Editing a nanobody against a DUF47 family protein

The target was a DUF47 family protein from Ignisphaera aggregans: MFKDFLLKLRGKKGVQGTVDRETMYALYNLLIDVRFDLVEAFYNIARRRLRELYDLYSMTMLKFDKLLQALRRLLDKPIEYGLKRLTDDEVDKFIYILPLELSMTMRSLIQNSKMLKEFSQSTPQHYLKSIINIIDDCIEDVAKYADRILDTYQ

The starting binder was this nanobody, numbered sequentially along its chain: EVQLQASGGGFVQPGGSLRLSCAASGSTSNIYFIGWFRQAPGKEREFVSAIKSGGGGESYYADSVKGRFTISRDNSKNTVYLQMNSLRAEDTATYYCAPPGSRGYYSYRDYWGQGTQVTVSS

Modelled complex:
């Protein structure tokens, strides 16, 4: 299902419409910013040697990175080096560009990713697992809403 | 949207007690966990305690506070409490309460909100 969506996204021609490209560009930049928190949390969880949680989160990280790769291909962007965090104003600008369902989902993903980073060093596994499951659901919904947008404006 | 506000901090001598409150407003029916976290100046924010809302109401504690702190919930007031006993100088920090995550819309820039200061000093 998620893999099927990624294949569909890869199979679409590059984004040509200005609205679709602005939306996908905003989404891509927001996900790059989210990734900073997700990666820090991943290293913290790995250092705690919490095997079951690490395995769960590894699958979520793989899913996240496949979504990014699909968007990079869609936008025809090369692999970028030296990326940096967005400022709060830049995040607000990109969130404003997104259609409602995608905006709502991205706000949830941003919040829970920051939370996972903050909690990952010392918080009990059960608490972290709850956050990771929400992040996973958000990633699935981002992919779904992005596909829906592209299908609407083909 | 859910808003959580921590309160009840203050000055107390070592060995003393304080009770912190975390009051929830807005749509609270979907809050599964509420946790307490603290940050002393120049240190990373750390986990203190958490409580589940449903089922048996399971409680969790950092090793540094086990046996001294007790977390509890009053569903009629949508409030979680942290009873802090046998306070030590190292418990001095700003205390925050937060959910473990939700699909609700907190302010993503101001996730932690205002904390409540606890100062344990002679």
């Amino acid at each position: 299902m998620f893999k099927d969506f990624l294949l569909k996204l890869r199979g679409k021609k590059g984004v040509q419409g200005t609205v679709d490209r602005e939306t996908m560009y905003a989404l891509y930049n927001l996900l790059i910013d989210v990734r900073f928190d997700l990666v820090e949390a991943f290293y913290n969880i790995a250092r705690r040697r919490l095997r079951e949680l690490y395995d769960l989160y590894s699958m979520t990280m793989l899913k996240f990175d496949k979504l990014l790769q699909a968007l990079r291909r869609l936008l025809d962007k090369p692999i970028e080096y030296g990326l940096k965090r967005l400022t709060d104003d830049e995040v607000d600008k990109f969130i404003y560009i997104l259609p409602l369902e995608l905006s709502m989902t991205m706000r949830s993903l941003i919040q829970n990713s920051k939370m996972l980073k903050e909690f990952s060093q010392s918080t009990p596994q059960h608490y972290l697992k709850s956050i990771i499951n929400i992040i996973d659901d958000c990633i699935e919904d981002v992919a779904k809403y992005a596909d829906r947008i592209l299908d609407t404006y083909q | 949207e859910v808003q959580l506000q921590a309160s009840g901090g203050g000055f107390v001598q070592p060995g003393g007690s304080l009770r912190l409150s975390c009051a929830a407003s807005g749509s609270t029916s979907n809050i599964y966990f509420i946790g307490w976290f603290r940050q002393a100046p120049g240190k990373e924010r750390e986990f203190v305690s958490a409580i589940k809302s449903g089922g048996g109401g399971e409680s969790y504690y950092a090793d540094s506070v086990k046996g001294r702190f007790t977390i509890s919930r009053d569903n009629s007031k949508n409030t979680v409490y942290l009873q802090m006993n046998s306070l030590r100088a190292e418990d001095t920090a700003t205390y925050y309460c937060a959910p473990p995550g939700s699909r609700g819309y907190y302010s993503y820039r101001d996730y932690w909100g205002q904390g409540t200061q606890v100062t344990v000093s002679s």

Every structure and outcome here came from prediction, and none was measured.

Step 1. The edits K52G/P100L/R103N, one in CDR2 and two in CDR3, were predicted to be deleterious. In the starting nanobody, K52 had no lasting partner, P100 lay against target Y127, and R103 made a salt bridge to target D141, along with contacts to target S108 and C138. The variant could not be placed reliably. Losing the arginine's charge may have mattered, but the three edits were not separated. The starting design remained the parent.

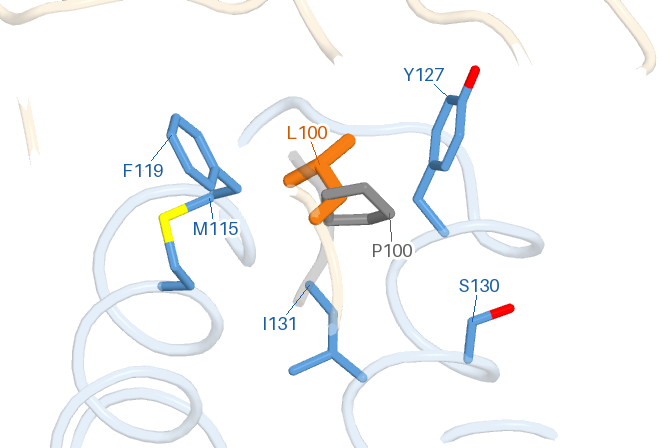
P100L is shown with the old side chain in gray, the new one in orange, and target M115, F119, Y127, S130 and I131 in blue. Dashes in these pictures mark polar contacts in a single prediction; the text follows the consensus of the predictions, so the two can differ.

Step 2. G101V, in CDR3, was predicted to be beneficial. The glycine had only grazed the target, whereas valine packed against target Y127, S130 and I131. Among other adjustments, binder Y32 reached target I134 and binder P99 reached target M115, while binder P100 left target Y127. This edit came alone and earned the credit, probably by putting a nonpolar side chain against a largely hydrophobic helix face. The variant became the parent.

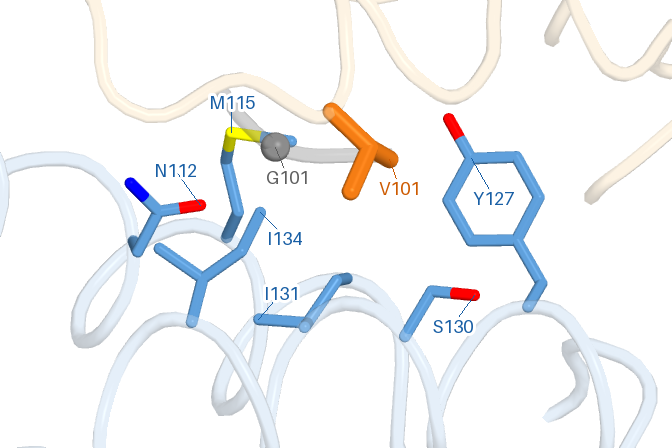
G101V is shown among target residues including Y127, S130 and I131.

Step 3. Two CDR3 edits, V101I/R109Q, were predicted to destabilize the complex severely. One enlarged the valine beside target Y127, S130 and I131. The other removed the charge of binder R109, which had rested on target D88 and formed a salt bridge with target D92. No trustworthy pose emerged, so crowding and lost charge both remained possible explanations. Neither edit was kept.

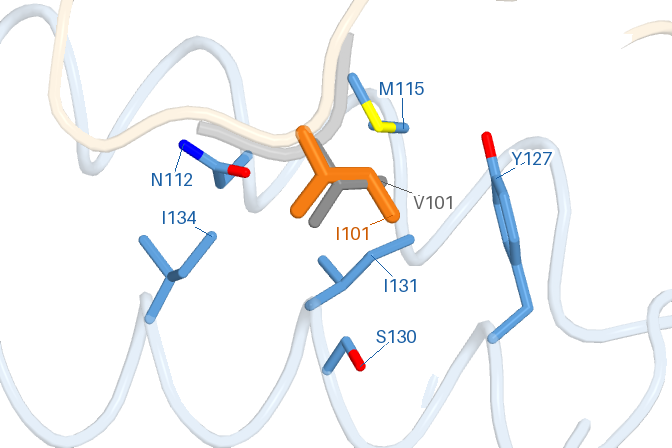
V101I appears with the target patch around Y127, S130 and I131.

Step 4. S107L, also in CDR3, was predicted to be neutral. Serine and leucine alike only brushed target Q111, suggesting that the extra hydrophobic bulk found little to cover. Next door, binder Y108 lost its packing on target R107 and a backbone hydrogen bond to target K114, at no clear net cost. The parent kept its serine.

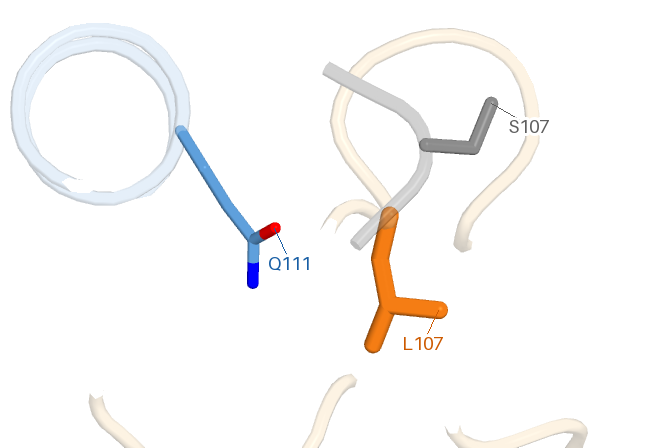
S107L is drawn beside target Q111.

Step 5. A50V/G104N was far inferior to the parent by the score. Binder A50, in CDR2, had sat against target Y127, while binder G104, in CDR3, had no regular contact. A branched valine might have crowded the tyrosine, or the loop might have needed glycine's flexibility, but without a dependable model of the complex neither idea could be checked. The pair was dropped.

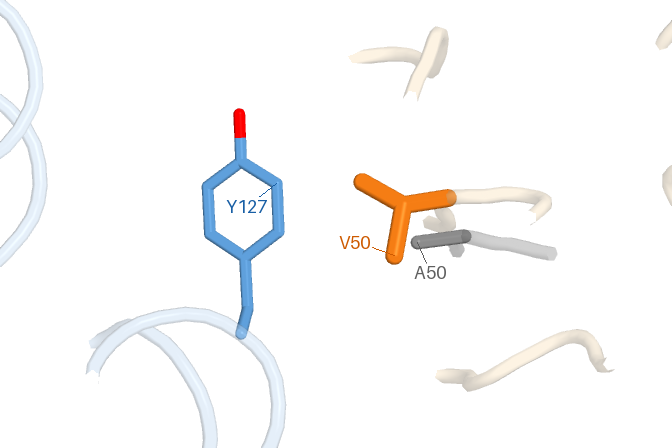
A50V is drawn beside target Y127.

Step 6. Together, the CDR3 edits V101P/R109E were predicted to be harmless, though no improvement. Proline kept the valine's contact with target I131 and exchanged target Y127 and S130 for M115 and F119. Glutamate gave up the arginine's contacts with target D88 and D92, as expected for an acid facing acids. Meanwhile, binder Y108 gained packing on target M115 and a hydrogen bond to target E118. The salt bridge was therefore dispensable in this variant, perhaps because new contacts compensated. The parent stayed as it was.

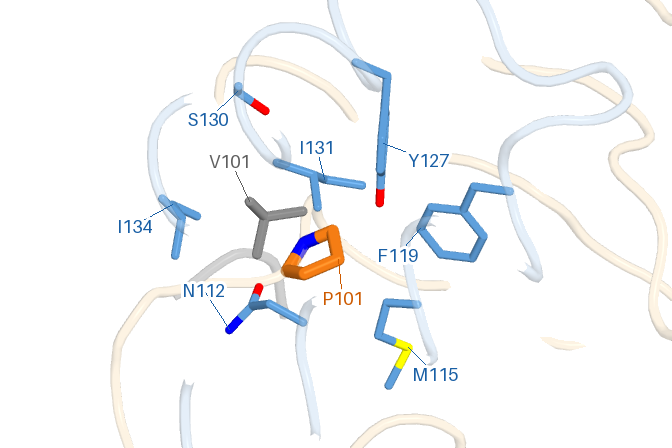
V101P is shown among target residues including M115, F119, Y127 and I131.

Step 7. P100L/S102N, in CDR3, was predicted to stabilize the complex. Where proline had only skimmed target Q111 and M115, leucine packed against target M115, Y127, I131 and I134. Asparagine lost the serine's backbone hydrogen bond to target N112 and made only glancing contact with target I134. Hydrophobic burial was a plausible source of the gain, but P100L had also been in the losing combination of step 1 and was never tried alone. Both edits were carried forward.

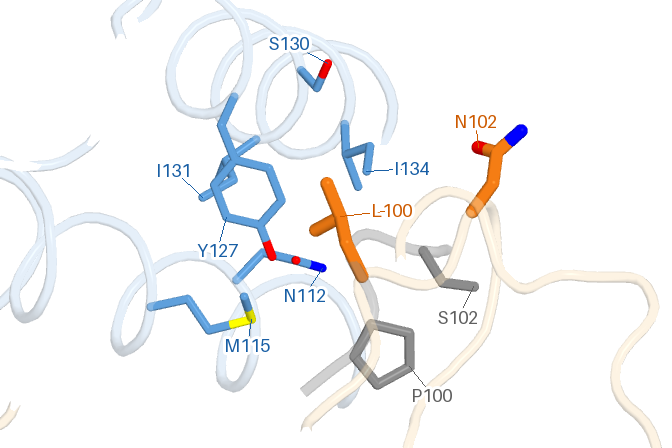
P100L/S102N appears with target N112, M115, Y127, S130, I131 and I134.

Step 8. The single CDR3 edit S107D was predicted to be harmful. The serine's faint touch on target Q111 disappeared, and binder F33 gained contact with target S130, changes that hardly explained the result. Since leucine had been tolerated here, the negative charge was a likelier problem than size. Serine was retained.

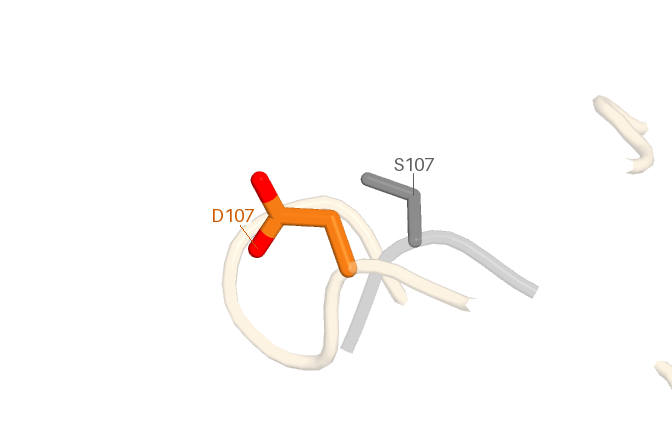
S107D is shown with no target residue near enough to draw.

Step 9. F33L/L100E, spanning CDR1 and CDR3, was predicted to be strongly deleterious. Binder F33 had leaned on target Y127, and binder L100 had occupied the patch of target M115, Y127, I131 and I134. The variant found no convincing placement. Burying a carboxylate among such side chains is usually costly, although the loss of the aromatic ring may also have contributed. The parent was unchanged.

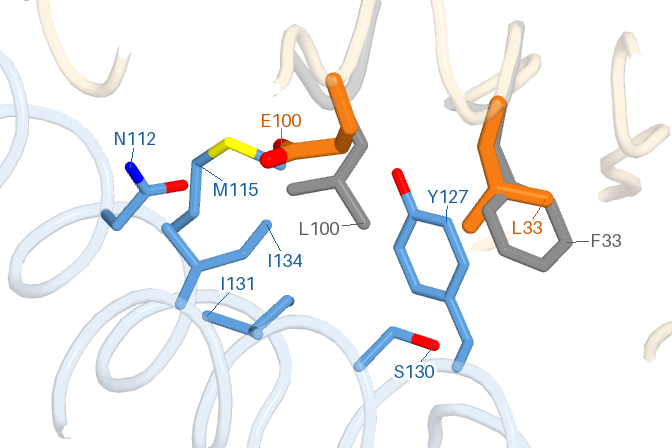
F33L/L100E is laid onto the parent's pose, near target M115, Y127, I131 and I134.

Step 10. Three CDR3 edits, P99L/R103Y/R109K, were predicted to destabilize the complex greatly. In the parent, P99 had scarcely met target M115, while R103 formed a salt bridge with target D141 and R109 did so with target D89 and D92. The edits removed a backbone constraint, erased one positive charge and shortened the reach of another. The resulting pose was too uncertain to tell which mattered, and all three were discarded.

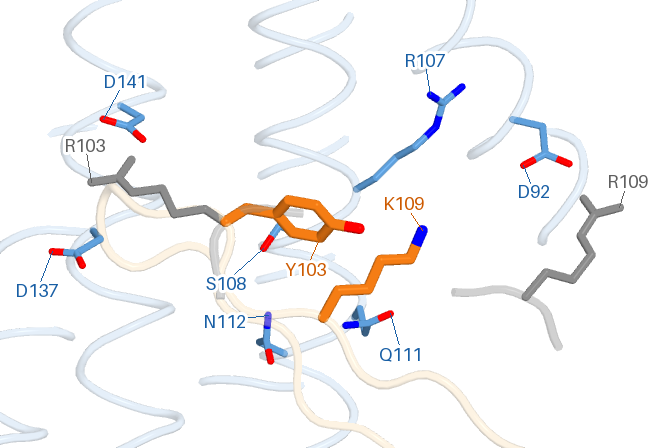
R103Y/R109K is overlaid on the parent's pose, with target residues including D92, D137 and D141.

Step 11. F33Y/Y111I was superior by the score. In CDR1, the new tyrosine packed on target Y127 just as phenylalanine had. In CDR3, binder Y111 had contacted target Q111 and M115, whereas isoleucine contacted target K114, M115 and F119. The nanobody shifted, bringing its A98 and L100 onto target F119 and its framework F47 onto target S122, while L100 left target I131 and I134. A more compact side chain may have let it settle around F119, though neither edit was isolated. This variant became the parent.

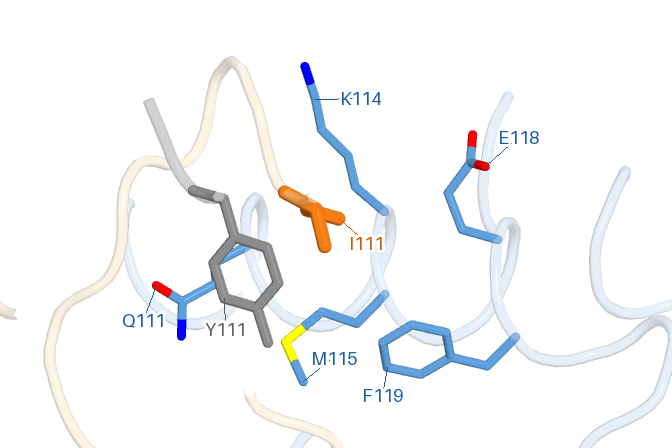
Y111I is shown with target Q111, K114, M115, E118 and F119.

Step 12. The CDR3 pair N102R/R109K was predicted to be deleterious. Asparagine had lightly touched several target residues, and its arginine replacement merely brushed target I134. Lysine preserved the salt bridge to target D92 but lost contact with target D88. The pose moved again, separating binder F47 from target S122, binder Y60 from target P124 and binder A98 from target F119. New packing around target S130 and I131 apparently did not make up the difference, and the parent stood.

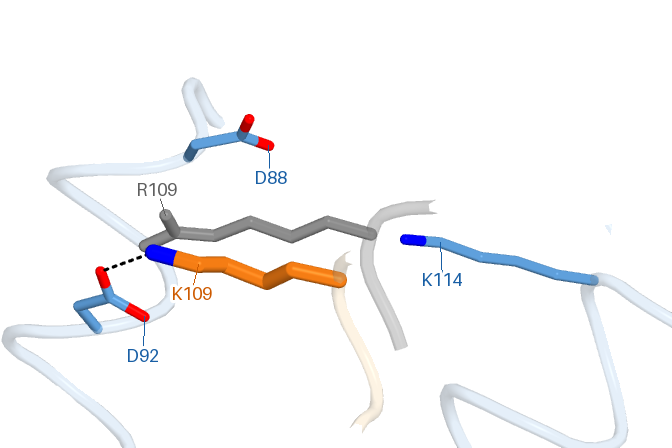
R109K appears with target D88, D92 and K114.

Step 13. R103F/G104K, at adjacent CDR3 positions, was predicted to be very harmful. In this parent, R103 lay along target I134 and paired with target D137, while G104 made a backbone hydrogen bond to target Q111. Phenylalanine could not supply that salt bridge, and lysine may have restricted the backbone, but no reliable pose was available to confirm either cause. Both edits were left behind.

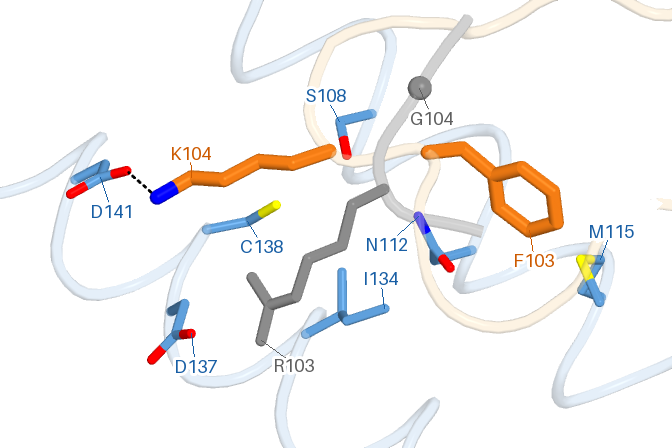
R103F/G104K is shown among target residues including I134, D137 and D141.

Step 14. By the score, the CDR3 combination R103S/S107F/I111D was far inferior. It removed the arginine that paired with target D137, put a large ring where serine had just reached target Q111, and introduced an acid where isoleucine had packed on target K114, M115 and F119. The complex could not be modelled with confidence. Lost charge pairing and lost hydrophobic packing were both reasonable suspects, and the parent was kept.

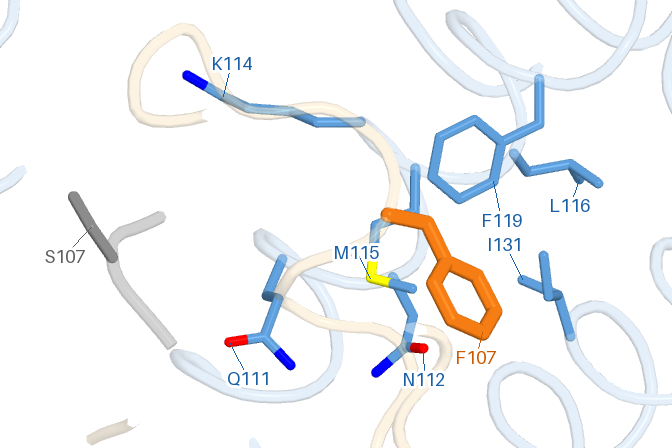
S107F is laid onto the parent's pose, with target residues including Q111, K114, M115 and F119.

Step 15. S107A/R109F, again in CDR3, was predicted to destabilize the complex sharply. Alanine removed a hydroxyl that lay near target Q111, and phenylalanine replaced the arginine facing target D88 and D92. No clear pose resulted. A nonpolar ring may have suited that acidic site poorly, since step 6 argued against blaming the missing salt bridge alone. Neither edit was adopted.

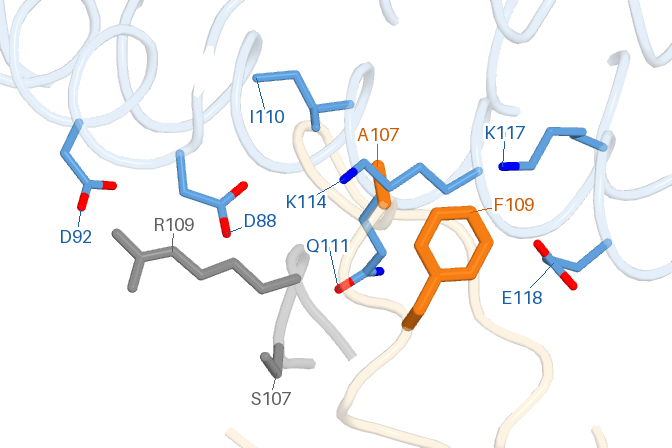
S107A/R109F is overlaid on the parent's pose, with target residues including D88, D92 and Q111.

Step 16. T28I/G57A/S59W, with one edit in CDR1 and two in CDR2, was predicted to be helpful. None of these positions held a steady contact with the target before or after, so the contacts did not explain the gain. An indirect effect on loop shape was possible but unproven. All three edits passed into the parent.

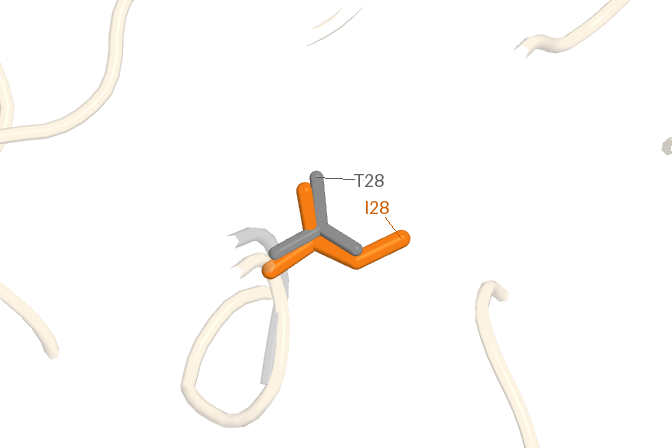
T28I is shown with no target residue within drawing distance.

Step 17. The CDR3 edits Y108L/I111L were predicted to be highly deleterious. Binder Y108 had packed on target V91, R107, I110 and Q111, with a hydrogen bond to target D92 and a backbone hydrogen bond to target K114. Leucine kept only the packing on target R107 and I110. At binder position 111, leucine held target M115 but lost target K114. Binder Y106 picked up packing on target Q111, evidently too little to compensate. Losing the tyrosine's ring and hydroxyl seemed the likelier cause, though the edits were not tested apart. The parent was retained.

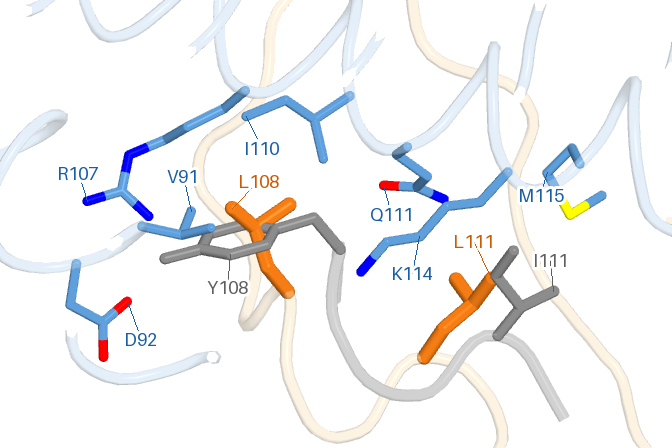
Y108L/I111L appears with target V91, D92, R107, I110, Q111, K114 and M115.

The best design came from step 16, carried T28I/F33Y/G57A/S59W/P100L/G101V/S102N/Y111I, and was far superior to the start by the score: EVQLQASGGGFVQPGGSLRLSCAASGSISNIYYIGWFRQAPGKEREFVSAIKSGGGAEWYYADSVKGRFTISRDNSKNTVYLQMNSLRAEDTATYYCAPLVNRGYYSYRDIWGQGTQVTVSS

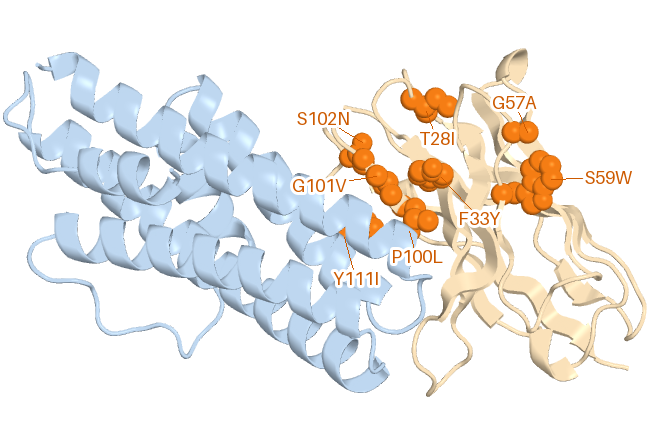
The whole final complex is shown with the target in pale blue, the binder in pale orange, and side chains that differ from the start as orange spheres.

Overall, the predictions favored a binder that covered target M115, F119 and Y127 with nonpolar and aromatic side chains. In the confidently modelled final interface, CDR3 supplied A98, P99, L100, V101 and I111, supported by binder Y33, F37, F47, A50, Y60 and W112. Valine at binder position 101 was the only gain traced to a single edit. Leucine at 100, isoleucine at 111 and tyrosine at 33 were favored as members of pairs.

Around that core, the predictions favored keeping the binder's arginines opposite target acids: R103 with D137 or D141, depending on the pose, and R109 with D92, although one variant lost the latter pairing without penalty. Framework R45 paired with target E118 but was never edited. The favored design also kept tyrosine at binder position 108, for both packing and hydrogen bonding, and small residues at 50 and 104.

The predictions disfavored aspartate at binder position 107. With less certainty, because these edits came in combinations, they also argued against acids at the binder's hydrophobic positions 100 and 111, an aromatic ring at 109, leucine in place of Y108, and every replacement tried for R103.